The surface this nanobody covers is largely helical, with nonpolar side chains lying among glutamates, lysines and an arginine. It belongs to a TolC family protein from Christiangramia, and the sequence used here may be just one domain. All structures and binding outcomes below come from a predictive model and have not been measured.

Target sequence: MKLKLILLSIFLCFCTDLSSQKKLNRPSGIVGIKSIDSIVAQSFDLYDLLFDYETRIKEGELLCPEDICEVEKIFLNSENIIQEAIAAKVHFKKKNVITRTQATIHLEKAKRAVYYSRTASEKILLAQNVNYE

Starting nanobody: QVQLVESGGGLVRTGGSLRLSCAASGSLFGKFSVKWYRQAPGLQREWIATIFSINLVKYASSVEGRFTGSRENEETVYLYLNNLEPEDTAVYYCEVIDYEDVESYWGQGTQVTVSS

Structure prediction before any mutation:
């Protein structure tokens, strides 16, 4: 009895690991601070483009040179967005507690999306380079 | 925290060459891009090159063709300065951006002086 419950619990843990591969979700709504909302939009627009490329690769598609050029743009844009986010951090200090909390949450989600986009695009690009001499 | 140390600056004659290095403590596995800047006395800091982790290097037009950036390993990058001119006299800085933590790290700078 107890051993069967332990084995079932182990199987349920493995099933929850699959859910950790879900697509990152764009925050609902906007904060109302132009610089923050722009960074969030750019971050998730970039992430959505990359997610489409990763899905195509997972389904067995070979990317053409035009696609690789677009993935390089995703990588470069991810670095630019992070620099904009660094510059924007100071612009909501004077807002009320609710707005500051929303801005922090939205920026953290944007940072996750941009970091993922940079890391995944880098991996794709380095894999394409490894075979050239 | 990541700490950066620039080195390789010095005094050189017009037409000479130098190799600058940027070494990062705590930089792991080559995940960061490295940016080079310079600042001459009384001028604004000028971006001059970015060495990306994807084996791509971009240069400012003022130095393109004369300067070459390369990544030595996960903790060290080089900037080769060739055909130096007196106008290249400046303190040279490297910057690393930690894209995971959204932080910027700078070195203390290394002086490059080009004599006529």
């Amino acid at each position: 009895m107890k051993l069967k419950l332990i084995l079932l619990s182990i199987f349920l843990c493995f099933c929850t690991d699959l859910s950790s591969q879900k697509k990152l979700n764009r925050p609902s709504g906007i904060v109302g601070i132009k610089s923050i909302d722009s960074i969030v939009a750019q971050s998730f627009d970039l992430y959505d483009l990359l997610f489409d490329y990763e899905t195509r690769i997972k389904e067995g598609e070979l990317l053409c040179p035009e696609d690789i050029c677009e993935v390089e743009k995703i990588f470069l844009n991810s670095e630019n967005i992070i620099q904009e986010a660094i510059a924007a951090k100071v612009h909501f200090k004077k807002k009320n507690v609710i707005t500051r909390t929303q801005a922090t949450i939205h920026l953290e989600k944007a940072k996750r999306a941009v970091y993922y986009s940079r890391t995944a695009s880098e991996k794709i690009l380095l894999a394409q380079n490894v075979n050239y001499e | 925290q990541v700490q950066l140390v620039e080195s390789g600056g010095g005094l050189v004659r017009t037409g000479g060459s130098l190799r600058l290095s940027c070494a990062a403590s705590g930089s792991l596995f080559g995940k960061f891009s490295v940016k080079w800047y310079r600042q001459a006395p009384g001028l604004q800091r000028e971006w001059i090159a970015t060495i990306f982790s994807i084996n791509l290097v971009k240069y400012a037009s003022s130095v393109e063709g004369r300067f070459t950036g390369s990544r030595e390993n996960e903790e060290t990058v080089y900037l080769y300065l060739n055909n130096l001119e007196p106008e290249d006299t400046a303190v040279y800085y490297c910057e690393v951006i930690d894209y995971e933590d959204v932080e910027s790290y700078w070195g203390q700078g290394t002086q490059v002086t080009v004599s006529s």

Numbering runs sequentially along each chain, not by an antibody scheme. Binder positions 31 to 35 lie in CDR1, 52 to 58 in CDR2 and 97 to 104 in CDR3. Each round edits the template, the best design so far, beginning with the starting nanobody.

Round 1 makes the edit S53N in CDR2, where the serine hydrogen-bonds to target R118 and E122. Predicted affinity is about the same, and the template stays. Asparagine keeps both partners, and binder L56 now meets target E72. Either small polar side chain seems to suit this charged spot.

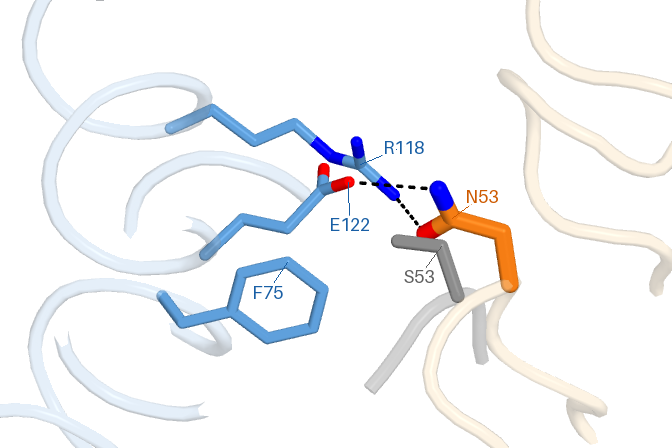
S53N is shown with the old side chain in gray, the new in orange, and target F75, R118 and E122 in blue. Here and below, any dashes link polar atoms that lie close in one sampled model; the text follows the consensus of the predictions, so the two can differ.

Round 2 pairs S53Q, at the same serine, with V102Y in CDR3. The valine rests against target I82, A85, I86 and K111, and its backbone hydrogen-bonds to K89. The variant is expected to be a weaker binder and is dropped. Glutamine preserves the serine's bonds, while tyrosine retains only I86 and K111. The ring may fit poorly here, though the edits are not tested separately.

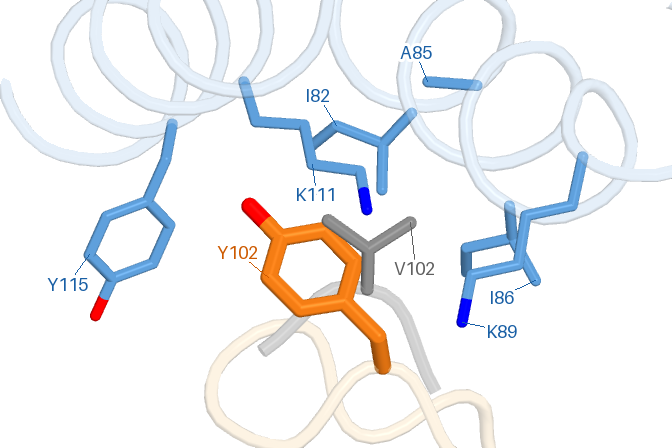
V102Y is shown with target I82, A85, I86, K89, K111 and Y115.

Round 3 combines I97N and V102L in CDR3, replacing an isoleucine that touches target Q83 and the same valine. The predicted gain is large, and this design becomes the template. Binder N97 lies against target I86. Leucine gives up I82 but reaches target L107 and keeps the valine's other contacts, while the backbone of binder E100 gains a hydrogen bond to target K111. A longer aliphatic side chain plausibly fills this nonpolar patch better, but the credit belongs to the pair.

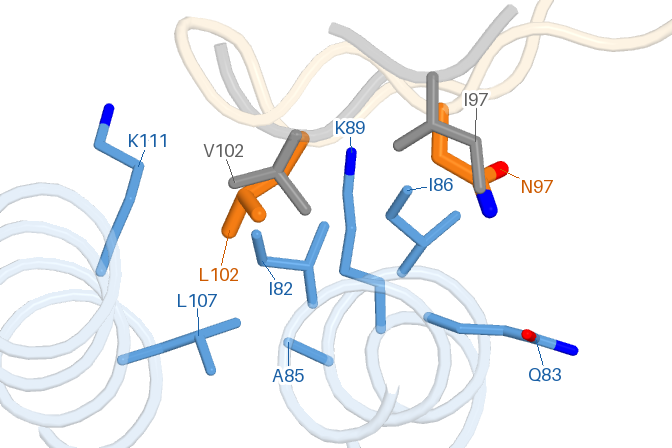
V102L and I97N are shown with target I82, Q83, A85, I86, K89, L107 and K111.

Round 4 tries S53R and I54Y in CDR2. The serine bonds to target R118 and E122, and the isoleucine sits against F75, E122, L125 and L126. By the model, the variant is far less likely to bind, and it is discarded. No reliable placement on the target emerges, so there are no contacts to read. Crowding by the larger side chains, or repulsion from target R118, is a possible cause.

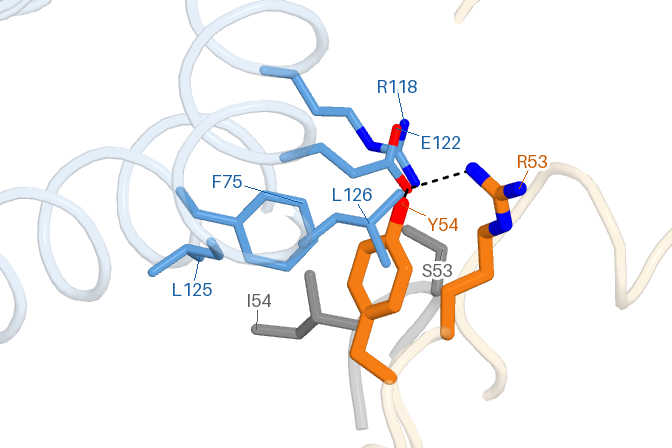
I54Y and S53R are shown with target F75, R118, E122, L125 and L126.

Round 5 brings N55G in CDR2 and Y99W in CDR3. The asparagine has no consistent target partner, whereas the tyrosine lies against target I82, Y115 and R118 and hydrogen-bonds to that arginine. Predicted affinity decreases, and the template stands. Glycine finds no lasting contact either, and tryptophan keeps only I82 and Y115. Binder I54 also loses target L125, and binder L102 loses target A85 and L107. The bulkier ring may unsettle the interface, although a more flexible CDR2 could contribute.

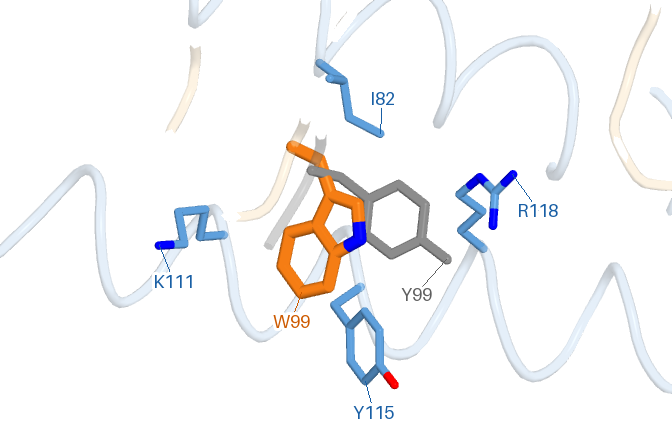
Y99W is shown with target I82, K111, Y115 and R118.

Round 6 makes the single edit L102G, at the leucine touching target A85, I86, L107 and K111. The result is a large predicted loss, so leucine stays. The model cannot settle on a bound arrangement. Glycine removes the nonpolar side chain and loosens the backbone, which suggests that this position anchors CDR3.

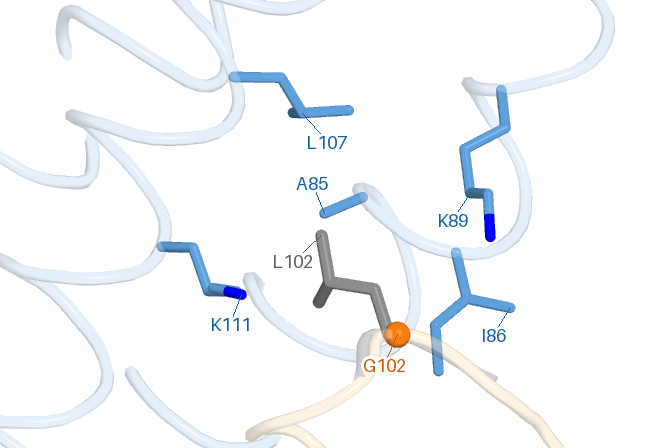
L102G, laid onto the template's pose, is shown with target A85, I86, K89, L107 and K111.

Round 7 joins Y99M with L102E, changing the tyrosine beside target I82, Y115 and R118 and that same leucine. It comes out behind in the prediction and is set aside. Methionine touches I82 and R118. Glutamate keeps I86 and forms a salt bridge with target K111, but loses A85, L107 and the backbone bond to K89. The charge pair may be poor compensation for lost nonpolar packing, though this round alone cannot separate the edits.

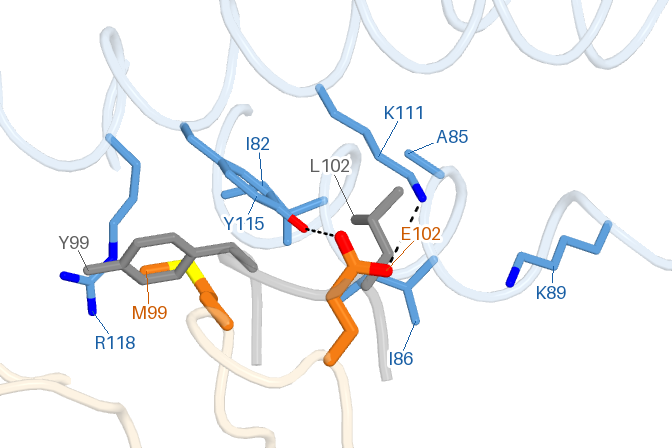
L102E and Y99M are shown with target I82, A85, I86, K89, K111, Y115 and R118.

Round 8 tests N97T with Y99W. The asparagine touches target I86, and the tyrosine I82, Y115 and R118. This variant is expected to be a much weaker binder and is not kept. Threonine contacts target I82, Q83 and I86 and hydrogen-bonds to Q83, while tryptophan keeps the tyrosine's packing without its hydrogen bond. Binder K35 loses its bond to target Q83, and binder L102 again leaves target L107. Tryptophan may be displacing the loop, but the contacts do not explain the size of the drop.

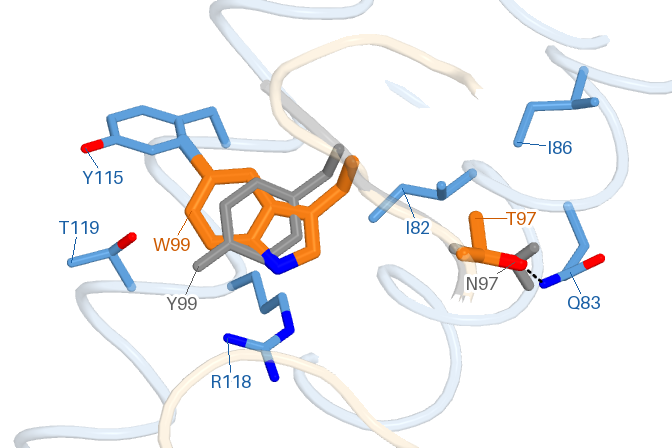
Y99W and N97T are shown with target I82, Q83, I86, Y115, R118 and T119.

Round 9 couples Y99M, at the same tyrosine, with E100Q, where the glutamate touches target Y115 and bonds through its backbone to K111. The prediction is about level, so the template holds. Methionine settles against target I82, K111 and V114, and glutamine keeps the backbone bond but leaves Y115. The charge at position 100 appears dispensable in this setting.

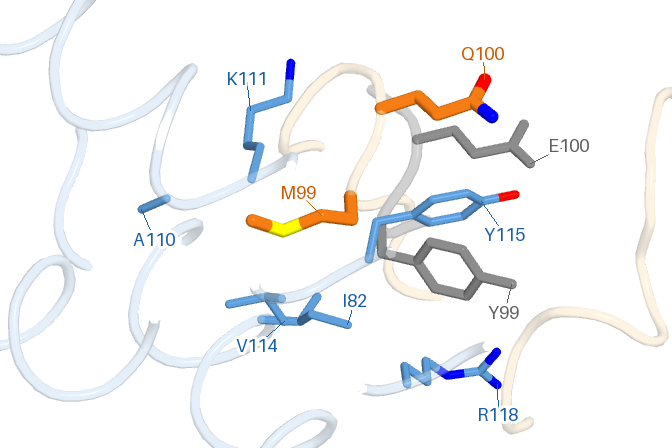
Y99M and E100Q are shown with target I82, A110, K111, V114, Y115 and R118.

Round 10 introduces S33P in CDR1, where the serine hydrogen-bonds to target E79. Predicted affinity decreases sharply, and the edit is dropped. Proline only rests against E79, which gains a salt bridge from binder K35 and a hydrogen bond from binder N97. Meanwhile, binder I54 loses target L125, and binder L102 loses target A85 and L107. Proline's constrained backbone may distort the way the loops meet the target.

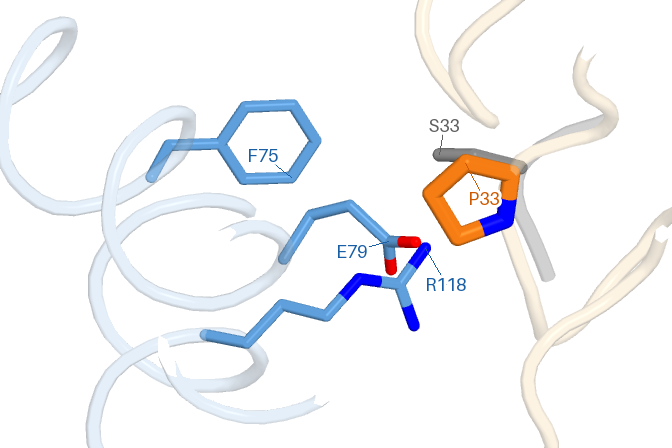
S33P is shown with target F75, E79 and R118.

Round 11 makes Y99M alone, replacing the ring that contacts target I82, Y115 and R118. Predicted affinity is essentially unchanged, and the template remains. Methionine touches the same residues without the hydrogen bond to R118, so that bond seems to matter little. Binder L102 loses target L107 here too, so that contact alone is unlikely to explain earlier losses. The result also points to L102E as the likely liability in round 7.

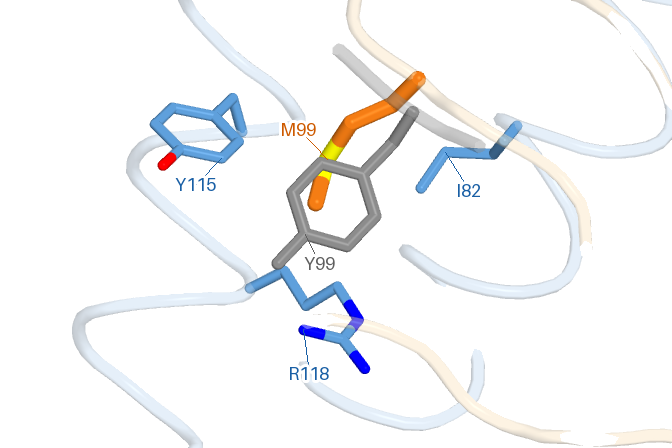
Y99M is shown with target I82, Y115 and R118.

Round 12 combines F52G in CDR2 with Y99D. The phenylalanine covers target F75, L76 and E79, and the tyrosine has its usual partners. The variant comes out behind in the prediction and is not retained. Glycine only grazes target F75 and E122, while aspartate touches I82 and forms a salt bridge with R118. The nanobody shifts, and its I54 loses target F75 and L125. Removing both rings probably costs more packing than the salt bridge repays.

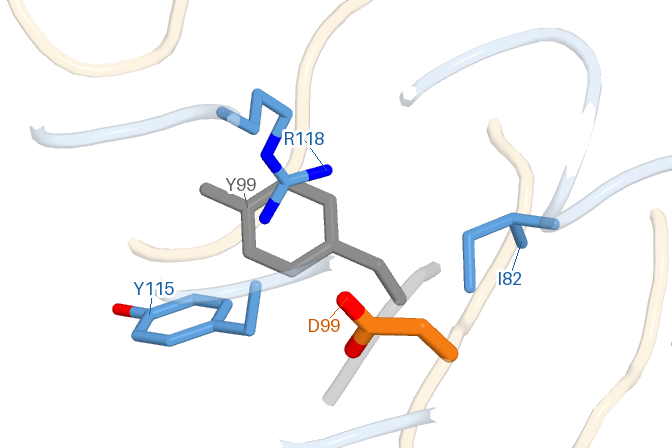
Y99D is shown with target I82, Y115 and R118.

Round 13 introduces S33F, at the serine that hydrogen-bonds to target E79. Predicted affinity increases, and this becomes the template. The ring lies against target F75, E79 and R118. Binder K35 forms a salt bridge with E79, and binder I54 and N55 reach target Y132 and the backbone of N131, respectively. Hydrogen bonds from binder K31 and S53 to target R118 disappear. Broader packing, without proline's backbone constraint, seems to outweigh the polar contacts surrendered.

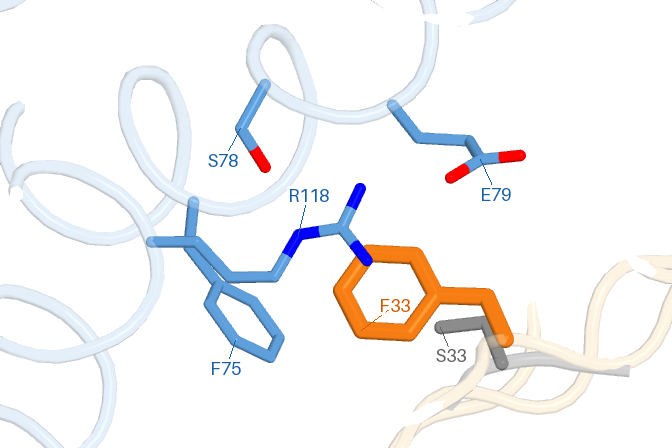
S33F is shown with target F75, S78, E79 and R118.

Round 14 pairs K35H in CDR1 with Y99F. The lysine has that salt bridge to target E79 and a hydrogen bond to Q83, and the tyrosine now touches I82 and Y115. The variant is expected to be a stronger binder and takes over as the template. Histidine hydrogen-bonds to E79. Phenylalanine nestles among target I82, A85, A110, K111, V114 and Y115, with a backbone bond to Y115. Without a hydroxyl, the ring may enter this largely nonpolar pocket more easily, although neither edit is isolated.

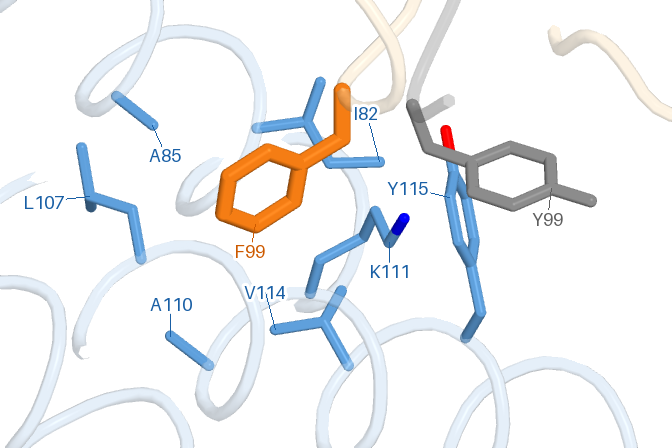
Y99F is shown with target I82, A85, L107, A110, K111, V114 and Y115.

Round 15 tries F52W with N97V. The phenylalanine contacts target F75 and L76, and the asparagine touches I86 and now hydrogen-bonds to E79. The predicted loss is large, and the template stays. Tryptophan keeps F75 and L76 and bonds to E79, but valine only brushes target I82, Q83 and I86. Binder F33 also loses target F75. The loss of asparagine's polar contact, crowding by the larger ring, or both could be responsible.

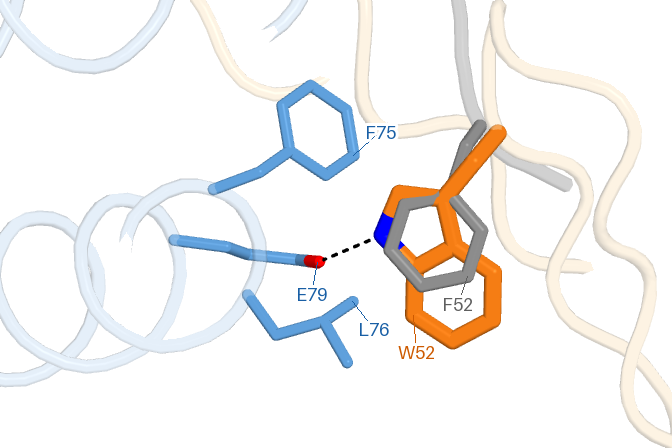
F52W is shown with target F75, L76 and E79.

The best design overall comes from round 14 and carries S33F, K35H, I97N, Y99F and V102L. It is expected to be a much stronger binder than the start, and its interface is modelled with confidence.

Final nanobody: QVQLVESGGGLVRTGGSLRLSCAASGSLFGKFFVHWYRQAPGLQREWIATIFSINLVKYASSVEGRFTGSRENEETVYLYLNNLEPEDTAVYYCEVNDFEDLESYWGQGTQVTVSS

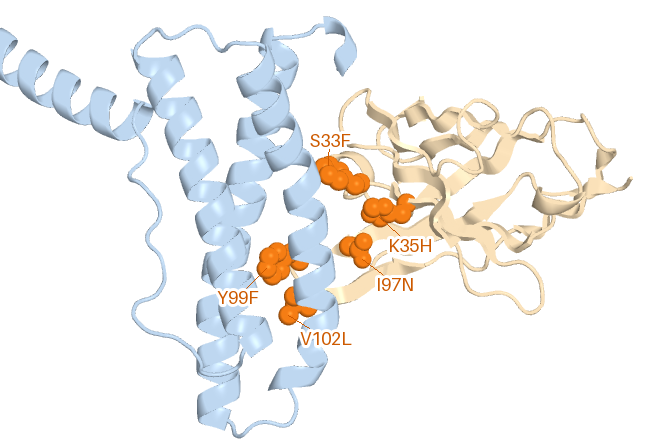
The whole final complex is shown with the target in pale blue, the binder in pale orange and the side chains that differ from the start as orange spheres.

Against this target, the predictions favor well-fitted nonpolar side chains in two areas. In CDR3, they favor phenylalanine at binder position 99, between target I82 and V114, and leucine at 102, which ends up against target A85, K89 and F92. Around target F75, they favor phenylalanines at binder positions 33 and 52, alongside I54 and L56. Polar contacts complete the modelled interface: binder H35 and N97 bond to target E79, binder N55 holds the target's C-terminal backbone, and binder K58, E100 and E103 pair with target E72, K111 and K89, respectively. Position 53 accepts serine or asparagine.

The predictions most clearly disfavor proline at 33 and glycine at 102. On the less certain evidence of paired edits, they also disfavor tryptophan or aspartate at 99, tyrosine or glutamate at 102, glycine or tryptophan at 52, beta-branched residues at 97, and bulky replacements at 53 and 54 together.